Designing an antibody Fv against bacterial glutaredoxin

The target is a bacterial glutaredoxin: MPKAEVKIYTTDYCPYCKKAKSLLASKGLKYEEIDITNDPDTRSKLVQMTGRNTVPQIFINSKHIGGYTDLERDNMSGHLDLLLNEQESES

The starting Fv, numbered sequentially along each chain, is: VH: QVQLVETGGGLVQPGGSLRLSCEASEIPLSSYDMTWVRQAPGKGLEWVSLIEDDGEKYLSDSLKGRFTVSRDNSKNTMNLEMNSLRAGDTAVYYCARIRVLSGDDGDVWGQGTTVTVSS VL: AIQLTQSPSSLSASVGDRVTITCQATHDLFLADNWYQQKPGKAPKLLIYDTDILQTGVPSRFSGSGFGTTFTFTISSLQPEDIATYFCHQELDNYEIFGPGTKVEIK

Modelled complex:
């Protein structure tokens, strides 16, 4: 199993959160889901950290990947696999 | 080139039924979320239904119980079965791929098929 | 349930004018806003997704912005081919919603 640390910020109404979680799972990744539906303080912090006011927002090893479209782009280009393989080789 | 073609529209009496079909070329429908959208004459766009790539189906609350959506992967078609039709269902019905856009693929719409419910 | 409204419902402007359309959501659900153009007799066409990203091939005179419940669509210099109805749109987990549309005409 890859050892990358993955966080995903989501809400109950998020149309691409299921897609992002499915993509991460297809790579064998366990992820921490942070549901901010009723958490305006965390939402404000996320906006400040990322400049984005939407969900999902995905972080891999504390690096901001972006939303679903960014994650999908990294997957299609092979960049996501490179990030994950880098972490597997660090022990 | 990706194309979506709707068929099955026509004139039907109130209480009647129709089955619309959307056939795709150049893409497998099972790889995408697919959407039905309708537009009554002179009116705006109204979402009808969604079938996700994983097969989950959603319909507008006002249409549940009368309409169902399905996908036949062997024919690469998405279907909308419409029952208990009313005058208010008169519209152009579009099938579309408008969700889960990757890269520069863009949205794809059919040209629509017209359903007219009239006595 | 979430609803979208648009203002104005219609407008008439001269070629070269700056045109602005506002979309208002009833709830702030951390959602992006999309904008579609529909010319008479045609299927809709996506212009802007993710609130402010132009779809490939869309002229740079079109732009979008927004935060919270208020989203704005702008044509910086109206052209004759921009005669159309413009719809805002949001996607939710298990349904989608369109605004009622804004008809844009040339004086």
């Amino acid at each position: 199993m890859p050892k990358a640390e993955v966080k995903i910020y989501t809400t109950d109404y998020c149309p691409y959160c299921k897609k992002a979680k499915s993509l991460l799972a297809s790579k064998g990744l366990k992820y921490e889901e942070i549901d901010i539906t009723n958490d305006p303080d965390t939402r404000s912090k996320l906006v400040q950290m990322t400049g984005r006011n939407t969900v999902p927002q995905i972080f891999i090893n504390s690096k901001h990947i972006g939303g679903y479209t960014d994650l999908e782009r990294d997957n299609m280009s092979g960049h996501l696999d490179l990030l994950l393989n880098e972490q597997e080789s660090e022990s | 080139q990706v194309q979506l073609v709707e068929t099955g529209g026509g004139l039907v009496q109130p209480g009647g039924s129709l089955r619309l079909s959307c056939e795709a070329s150049e893409i497998p429908l099972s790889s995408y979320d697919m959407t039905w959208v309708r537009q009554a004459p002179g009116k705006g766009l109204e979402w009808v239904s969604l079938i996700e790539d994983d097969g989950e189906k959603y319909l507008s609350d006002s249409l549940k119980g009368r309409f169902t959506v399905s996908r036949d992967n062997s024919k690469n078609t998405m279907n909308l079965e419409m029952n208990s039709l009313r005058a208010g269902d008169t519209a152009v019905y579009y099938c579309a791929r408008i969700r889960v856009l990757s890269g520069d693929d863009g949205d794809v719409w059919g040209q629509g098929t017209t359903v007219t419910v009239s006595s | 349930a979430i609803q979208l409204t648009q203002s104005p419902s219609s407008l008439s402007a001269s070629v070269g004018d700056r045109v602005t359309i506002t979309c208002q959501a009833t709830h702030d659900l951390f959602l992006a806003d999309n904008w579609y153009q529909q010319k008479p007799g045609k299927a809709p066409k996506l212009l802007i997704y993710d609130t402010d990203i132009l779809q490939t091939g869309v002229p740079s005179r079109f732009s979008g912005s927004g935060f919270g419940t208020t989203f704005t669509f702008t044509i910086s210099s109206l052209q004759p081919e921009d005669i159309a109805t413009y719809f805002c749109h949001q996607e939710l987990d298990n349904y989608e919603i369109f605004g009622p549309g804004t008809k844009v005409e040339i004086k």

All structures and outcomes described here are computed predictions, and none has been measured.

Do VH D54Q and VL D50E, L92F and D93E disrupt the binder's association with the target? No, predicted association is about the same. VL E50 reaches further than aspartate and gains hydrogen bonds to target R52 and T69, but sits near the negative charge of D70. VL F92 loosens the packing on target Y13, VL E93 keeps the backbone bond to that tyrosine, and VH Q54 gives up a faint contact with target K18. Gains and losses may cancel, and the starting design remains the incumbent.

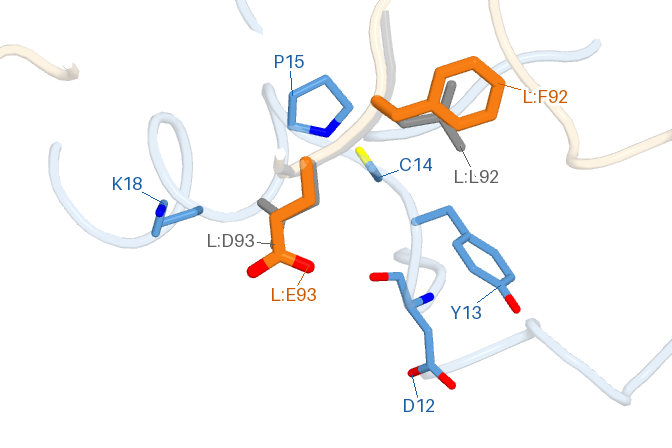
VL D93E and L92F near target Y13 and P15, with old side chains in gray, new ones in orange and target residues in blue. Throughout, dashed lines are the polar contacts of just the one model drawn; a bond that most other predictions lack is treated as absent in the text.

How would you describe the impact of VH D33Q with VL L31A and L92I on binding? Negative, by prediction. VH D33 forms a salt bridge with target K19, which neutral glutamine cannot replace. VL I92 only grazes target Y13 where leucine rested against it, and VL A31 trims an already marginal contact. The lost charge pair and looser packing could both contribute.

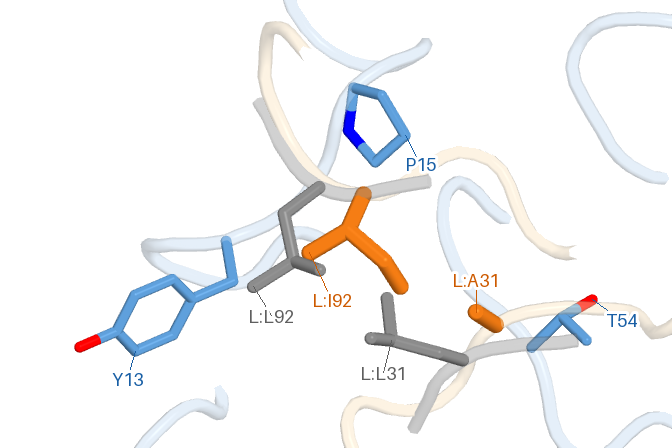
VL L92I and L31A beside target Y13, P15 and T54.

Does combining VH R99Y with VL D28G and L29I improve binding, or is it a liability? It is a large predicted liability. The variant cannot be placed reliably on the target, so there are no new contacts to read. Glycine removes the carboxylate that pairs VL D28 with target R43, a plausible cost, but the changes to VL L29 on target Y13 and VH R99 near target P15 may matter too.

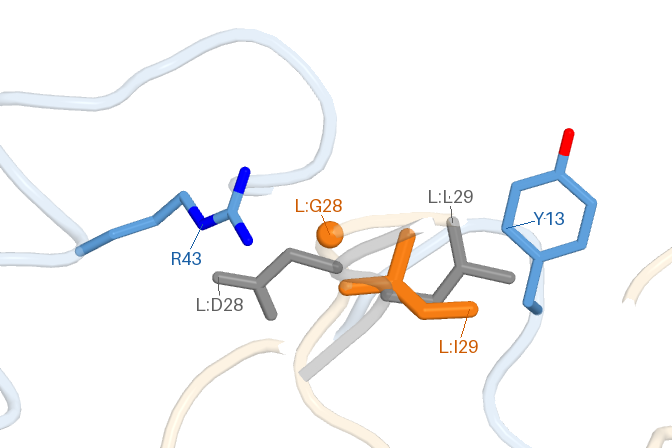
VL L29I and D28G with target Y13 and R43.

Suppose someone swaps in VL F30P, D50L, E91D and L92I. Is that an upgrade for binding? No, the prediction is more of a wash. VL P30 retains much of the phenylalanine's packing and adds a backbone hydrogen bond with target V55. VL D91 loses its hold on target Y16, and VL I92 eases off Y13. Other residues may compensate, since VL L50 and VH L101 now engage Y16 while VL L31 settles against Y13.

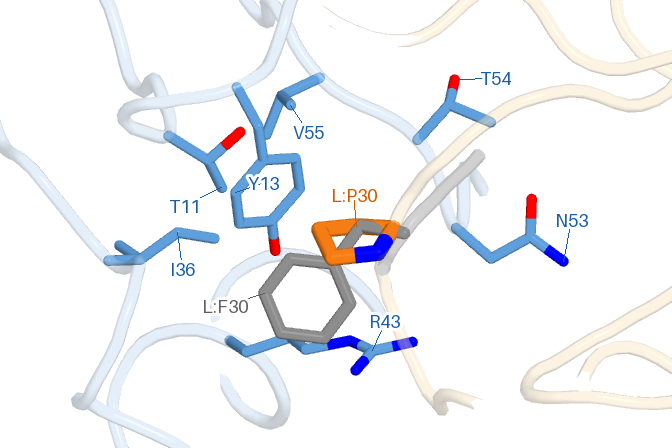
VL F30P among target T11, Y13, R43 and V55.

Does VL F30Y disrupt association with the target? No, modelled association is essentially unaffected. Tyrosine lies against target T11, I36 and R43 as phenylalanine does, though the V55 contact goes. The site seems to accept an added hydroxyl without rewarding it.

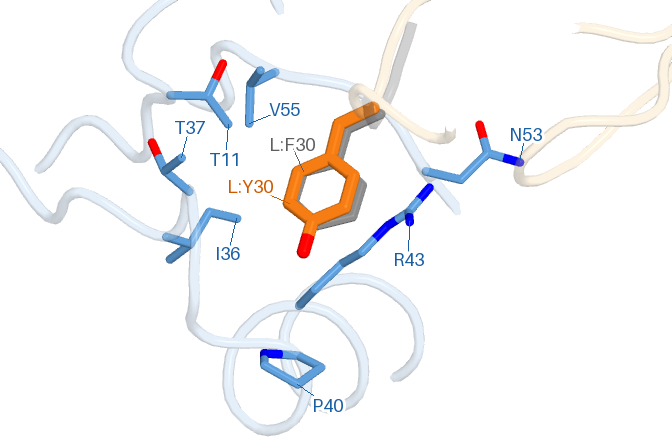
VL F30Y beside target T11, I36, R43 and V55.

What is the impact of VL F30D on binding? Strongly negative, according to the prediction. No dependable bound arrangement emerges. Phenylalanine covers a largely nonpolar patch made by target T11, I36, V55 and part of R43. A short, charged aspartate probably cannot fill that space and is costly to shield from water, even with an arginine nearby. The starting design is still the incumbent.

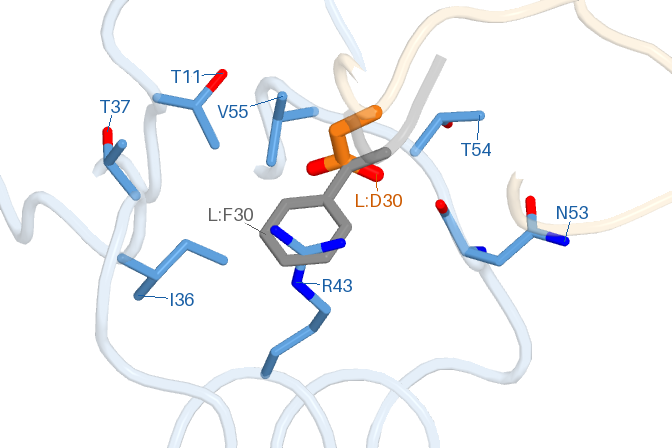
VL F30D with target T11, I36, R43 and V55.

Does VL D93F improve binding, or is it a liability? It improves predicted binding. Aspartate holds target Y13 only through a hydrogen bond between backbones. Phenylalanine keeps that bond and also lays its ring against the tyrosine, which likely explains the gain. This variant becomes the incumbent.

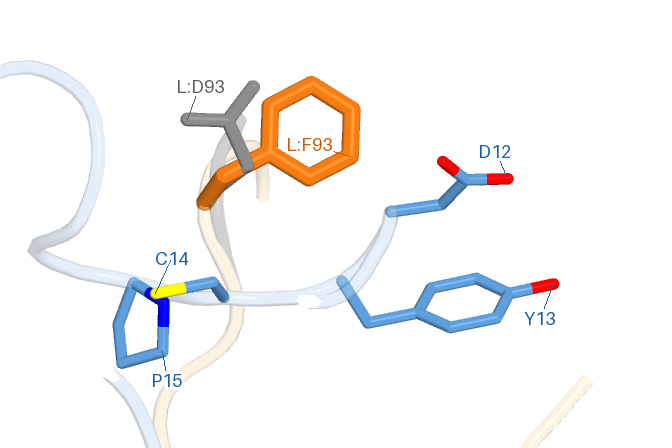
VL D93F beside target D12, Y13, C14 and P15.

Suppose VL E91D is introduced alone. Is that an upgrade? No, it is a steep downgrade in predicted binding. Aspartate still hydrogen-bonds to target Y16 and now touches P15, so its own contacts do not explain the drop. However, VL F30 leaves target L46, V47 and N53 and picks up T11. The shorter acid may shift the binder as it reaches for Y16. The earlier variant containing VL E91D held level, perhaps because other residues took over at Y16.

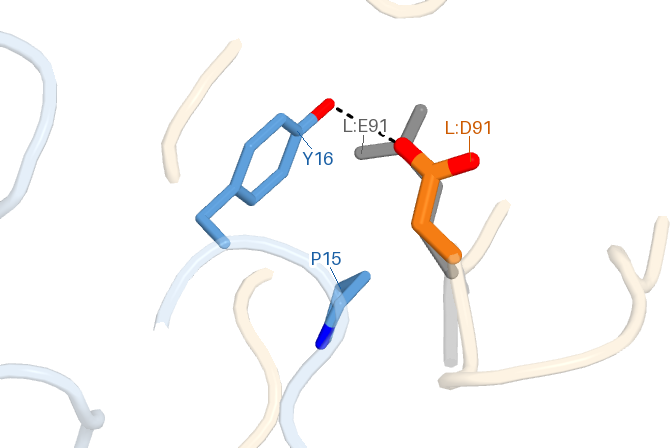
VL E91D next to target P15 and Y16.

Do VH R99S and L101M with VL F93K disrupt association? Yes, association is predicted to weaken. The contacts offer little explanation: VL K93 preserves both the backbone bond and the packing with target Y13, VH M101 gains contact with target Y68, and VH position 99 stays marginal. Lysine may be a poorer partner for Y13 than an aromatic ring, but its effect is not isolated. The incumbent keeps VL F93.

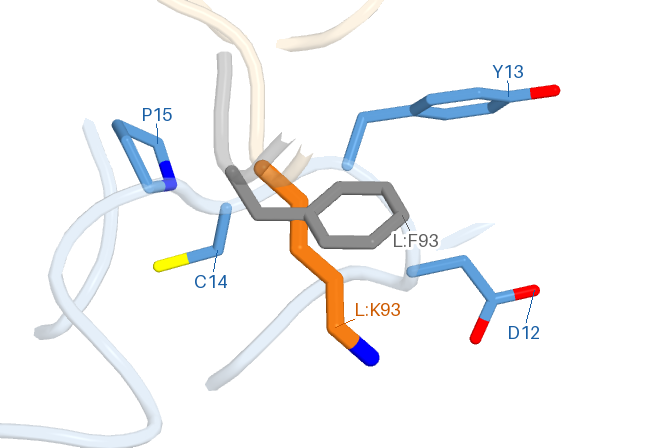
VL F93K alongside target D12, Y13 and P15.

How would you describe the effect of VH L101M with VL F30M, I53R and L92F on binding? Positive, in the prediction. VL I53 has no lasting contact, whereas arginine reaches target T69 and forms a salt bridge with D70, despite the nearby positive charges of R52 and R73. VH M101 settles against target Y16 and Y68. VL M30 loses target L46 and V47 but keeps the rest of the phenylalanine's contacts, and VL F92 stays on target Y13. The new charge pair and packing may share the credit, and all four mutations pass into the incumbent.

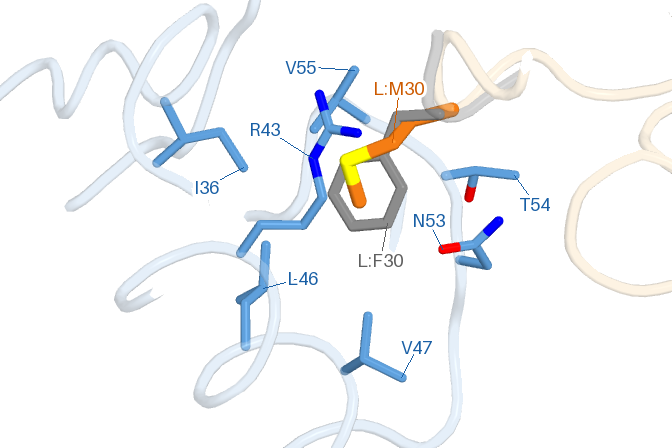
VL F30M among target I36, R43, N53, T54 and V55.

Do VH D54E and G103N with VL Y49K improve binding, or are they a liability? They are a predicted liability. In the incumbent, VH D54 pairs with target K18, and glutamate loses that salt bridge despite having the same charge. VH N103 and VL K49 merely brush the target. VL D50 and D52 gain salt bridges with target R52, but these apparently fail to offset the losses, which include the backbone bond from VL M30 to target V55.

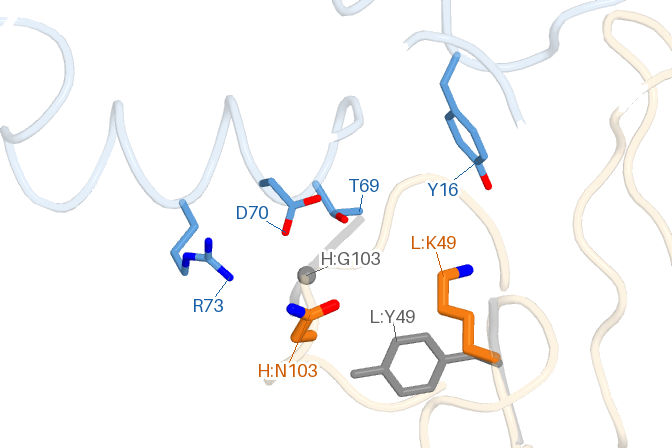
VH G103N and VL Y49K near target Y16, T69, D70 and R73, with the old binder laid onto the new pose.

Suppose someone swaps in VL L31K. Is that an upgrade for binding? No, it is a computed downgrade. Leucine makes only glancing contacts, while lysine donates a hydrogen bond to the backbone of target Y13. Yet VL M30 loses its backbone bond with target V55, and VL D50 and R53 lose contacts with target T69. The new bond seems to cost more elsewhere than it brings.

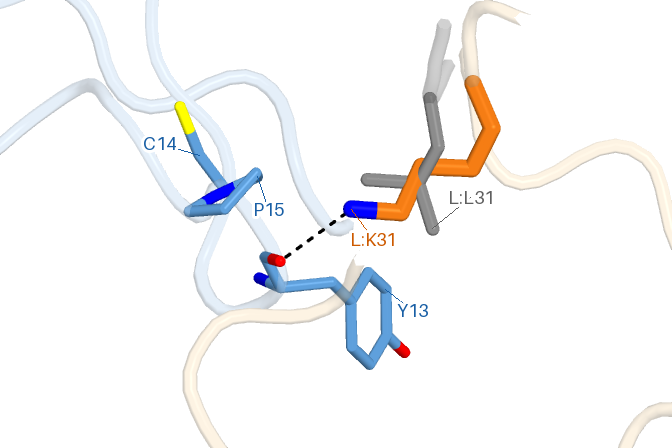
VL L31K beside target Y13, C14 and P15.

Do VH K57I, G103P and D104F disrupt association with the target? No, they are predicted to promote it. None of the replaced residues has a stable target contact. Now VH P103 rests against target R73 and VH F104 against M76, while VH I57 remains out of contact. VH R99 also gains a hydrogen bond to the backbone of target P15, and VH V100 fits against target Y16 and K19, although some contacts elsewhere go. Proline may stiffen the loop, and phenylalanine suits a nonpolar methionine, but neither is tested alone. All three mutations join the incumbent.

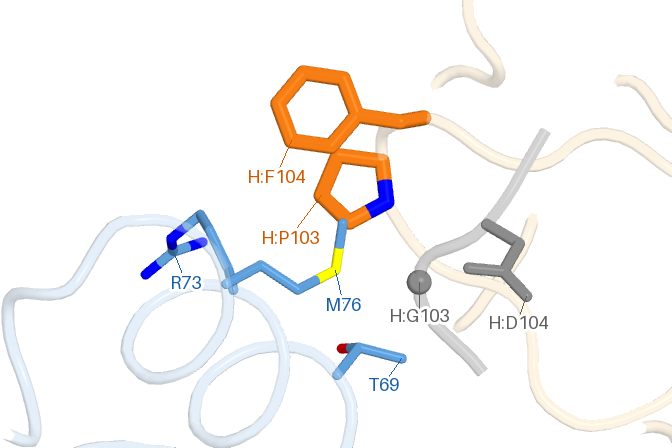
VH G103P and D104F near target T69, R73 and M76, with the old binder laid onto the new pose.

What impact do VH R99Y and VL L29F and D50Q have on binding? A strongly negative one is expected. VH Y99 loses the bond to target P15, and neighboring VH V100 loses its backbone bond to target Y16 and its packing with K19 and Y68. VL Q50 forfeits the salt bridge and hydrogen bond with target R52, while VL F29 still meets target Y13. VH M101 takes over some packing, apparently too little to compensate.

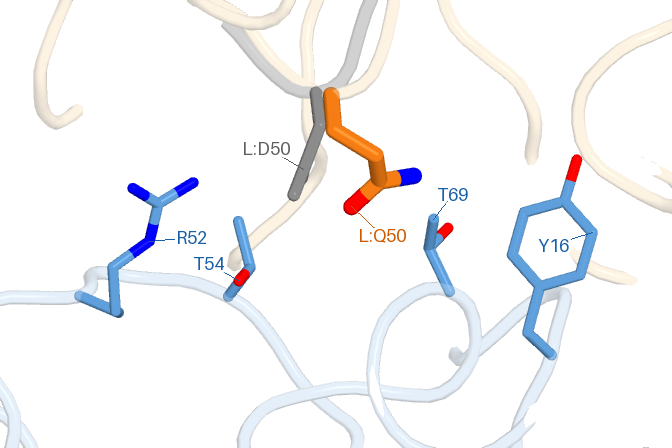
VL D50Q with target Y16, R52, T54 and T69.

Do VL D28E, M30T and D50Q help binding, or are they a liability? They are a severe liability in the prediction. VL E28 loses the aspartate's links to target R43 and N53. Small, polar VL T30 gains a backbone bond to target Y13 but retains only N53 from the broad patch that methionine covers. VL Q50 makes hydrogen bonds to target R52 and T69 but no salt bridge. Lost charge pairs and nonpolar coverage probably outweigh the new contacts.

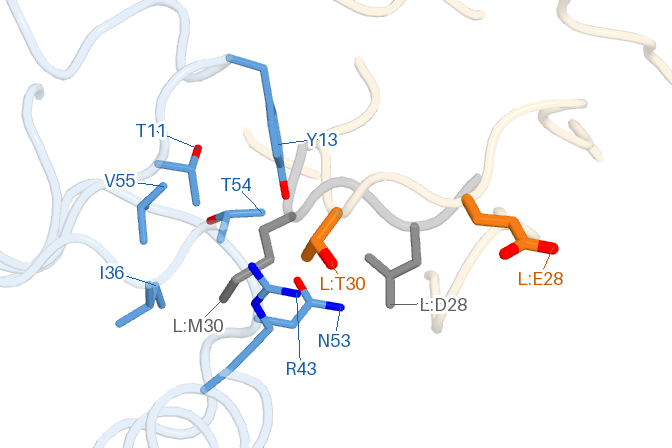
VL M30T and D28E near target Y13, I36, R43, N53 and V55.

Suppose VL L29M, R53A and F92P go in together. Is that an upgrade? No, predicted binding falls sharply. VL A53 cannot make the arginine's salt bridge with target D70 or its hydrogen bond to T69, and VL D50 lets go of target R52. VL P92 only skims target Y13, although VL M29 stays against it. Either the polar losses or the weaker packing could drive the decline, and the incumbent stands.

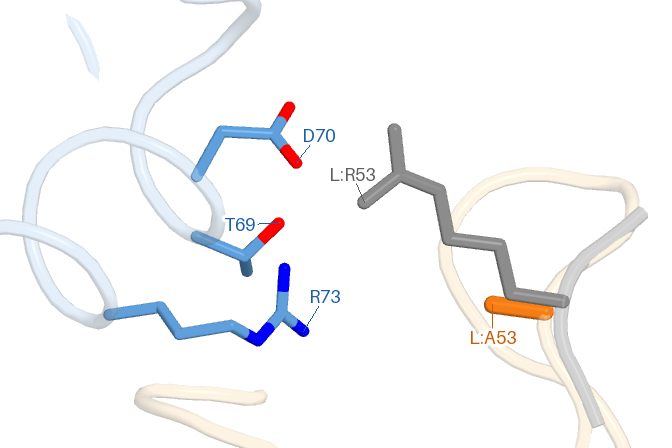
VL R53A beside target T69, D70 and R73.

The best design overall carries VH K57I, L101M, G103P and D104F with VL F30M, I53R, L92F and D93F. It is predicted to bind far better than the start, with a confidently modelled interface: VH: QVQLVETGGGLVQPGGSLRLSCEASEIPLSSYDMTWVRQAPGKGLEWVSLIEDDGEIYLSDSLKGRFTVSRDNSKNTMNLEMNSLRAGDTAVYYCARIRVMSPFDGDVWGQGTTVTVSS VL: AIQLTQSPSSLSASVGDRVTITCQATHDLMLADNWYQQKPGKAPKLLIYDTDRLQTGVPSRFSGSGFGTTFTFTISSLQPEDIATYFCHQEFFNYEIFGPGTKVEIK

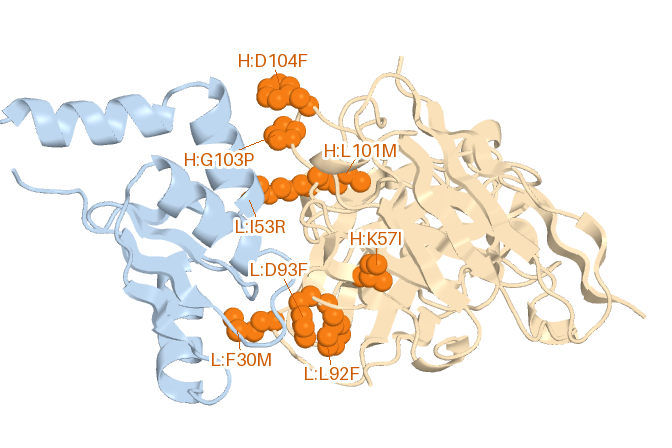
The final complex, with the target in pale blue, the binder in pale orange and side chains that differ from the start as orange spheres.

The predictions favor nonpolar side chains around target Y13, supplied by VL L29, F92 and F93, with the aromatic ring at VL 93 the only gain shown in isolation. At VL 30 they favor a largely hydrophobic residue, such as methionine or phenylalanine, over target I36, R43 and V55. Target Y16 is best served by glutamate at VL 91 and the backbone of VH V100, with VH R99 holding the adjacent target P15. Proline and phenylalanine at VH 103 and 104 extend the interface to target R73 and M76.

Around this core, the predictions favor complementary charges: VH D33 and D53 for target K19, VH E52 and D54 for target K18, VL D28 for target R43, VL D50 and D52 for target R52, and VL R53 for target D70. Support for these comes from modelled contacts and combined mutations, so their individual worth is uncertain.

The clearest things to avoid are aspartate at VL 30, lysine at VL 31 and shortening VL E91 on its own. Variants that remove an established salt bridge also fare worse, even when the replacement keeps the charge, which suggests that reach and geometry matter alongside charge.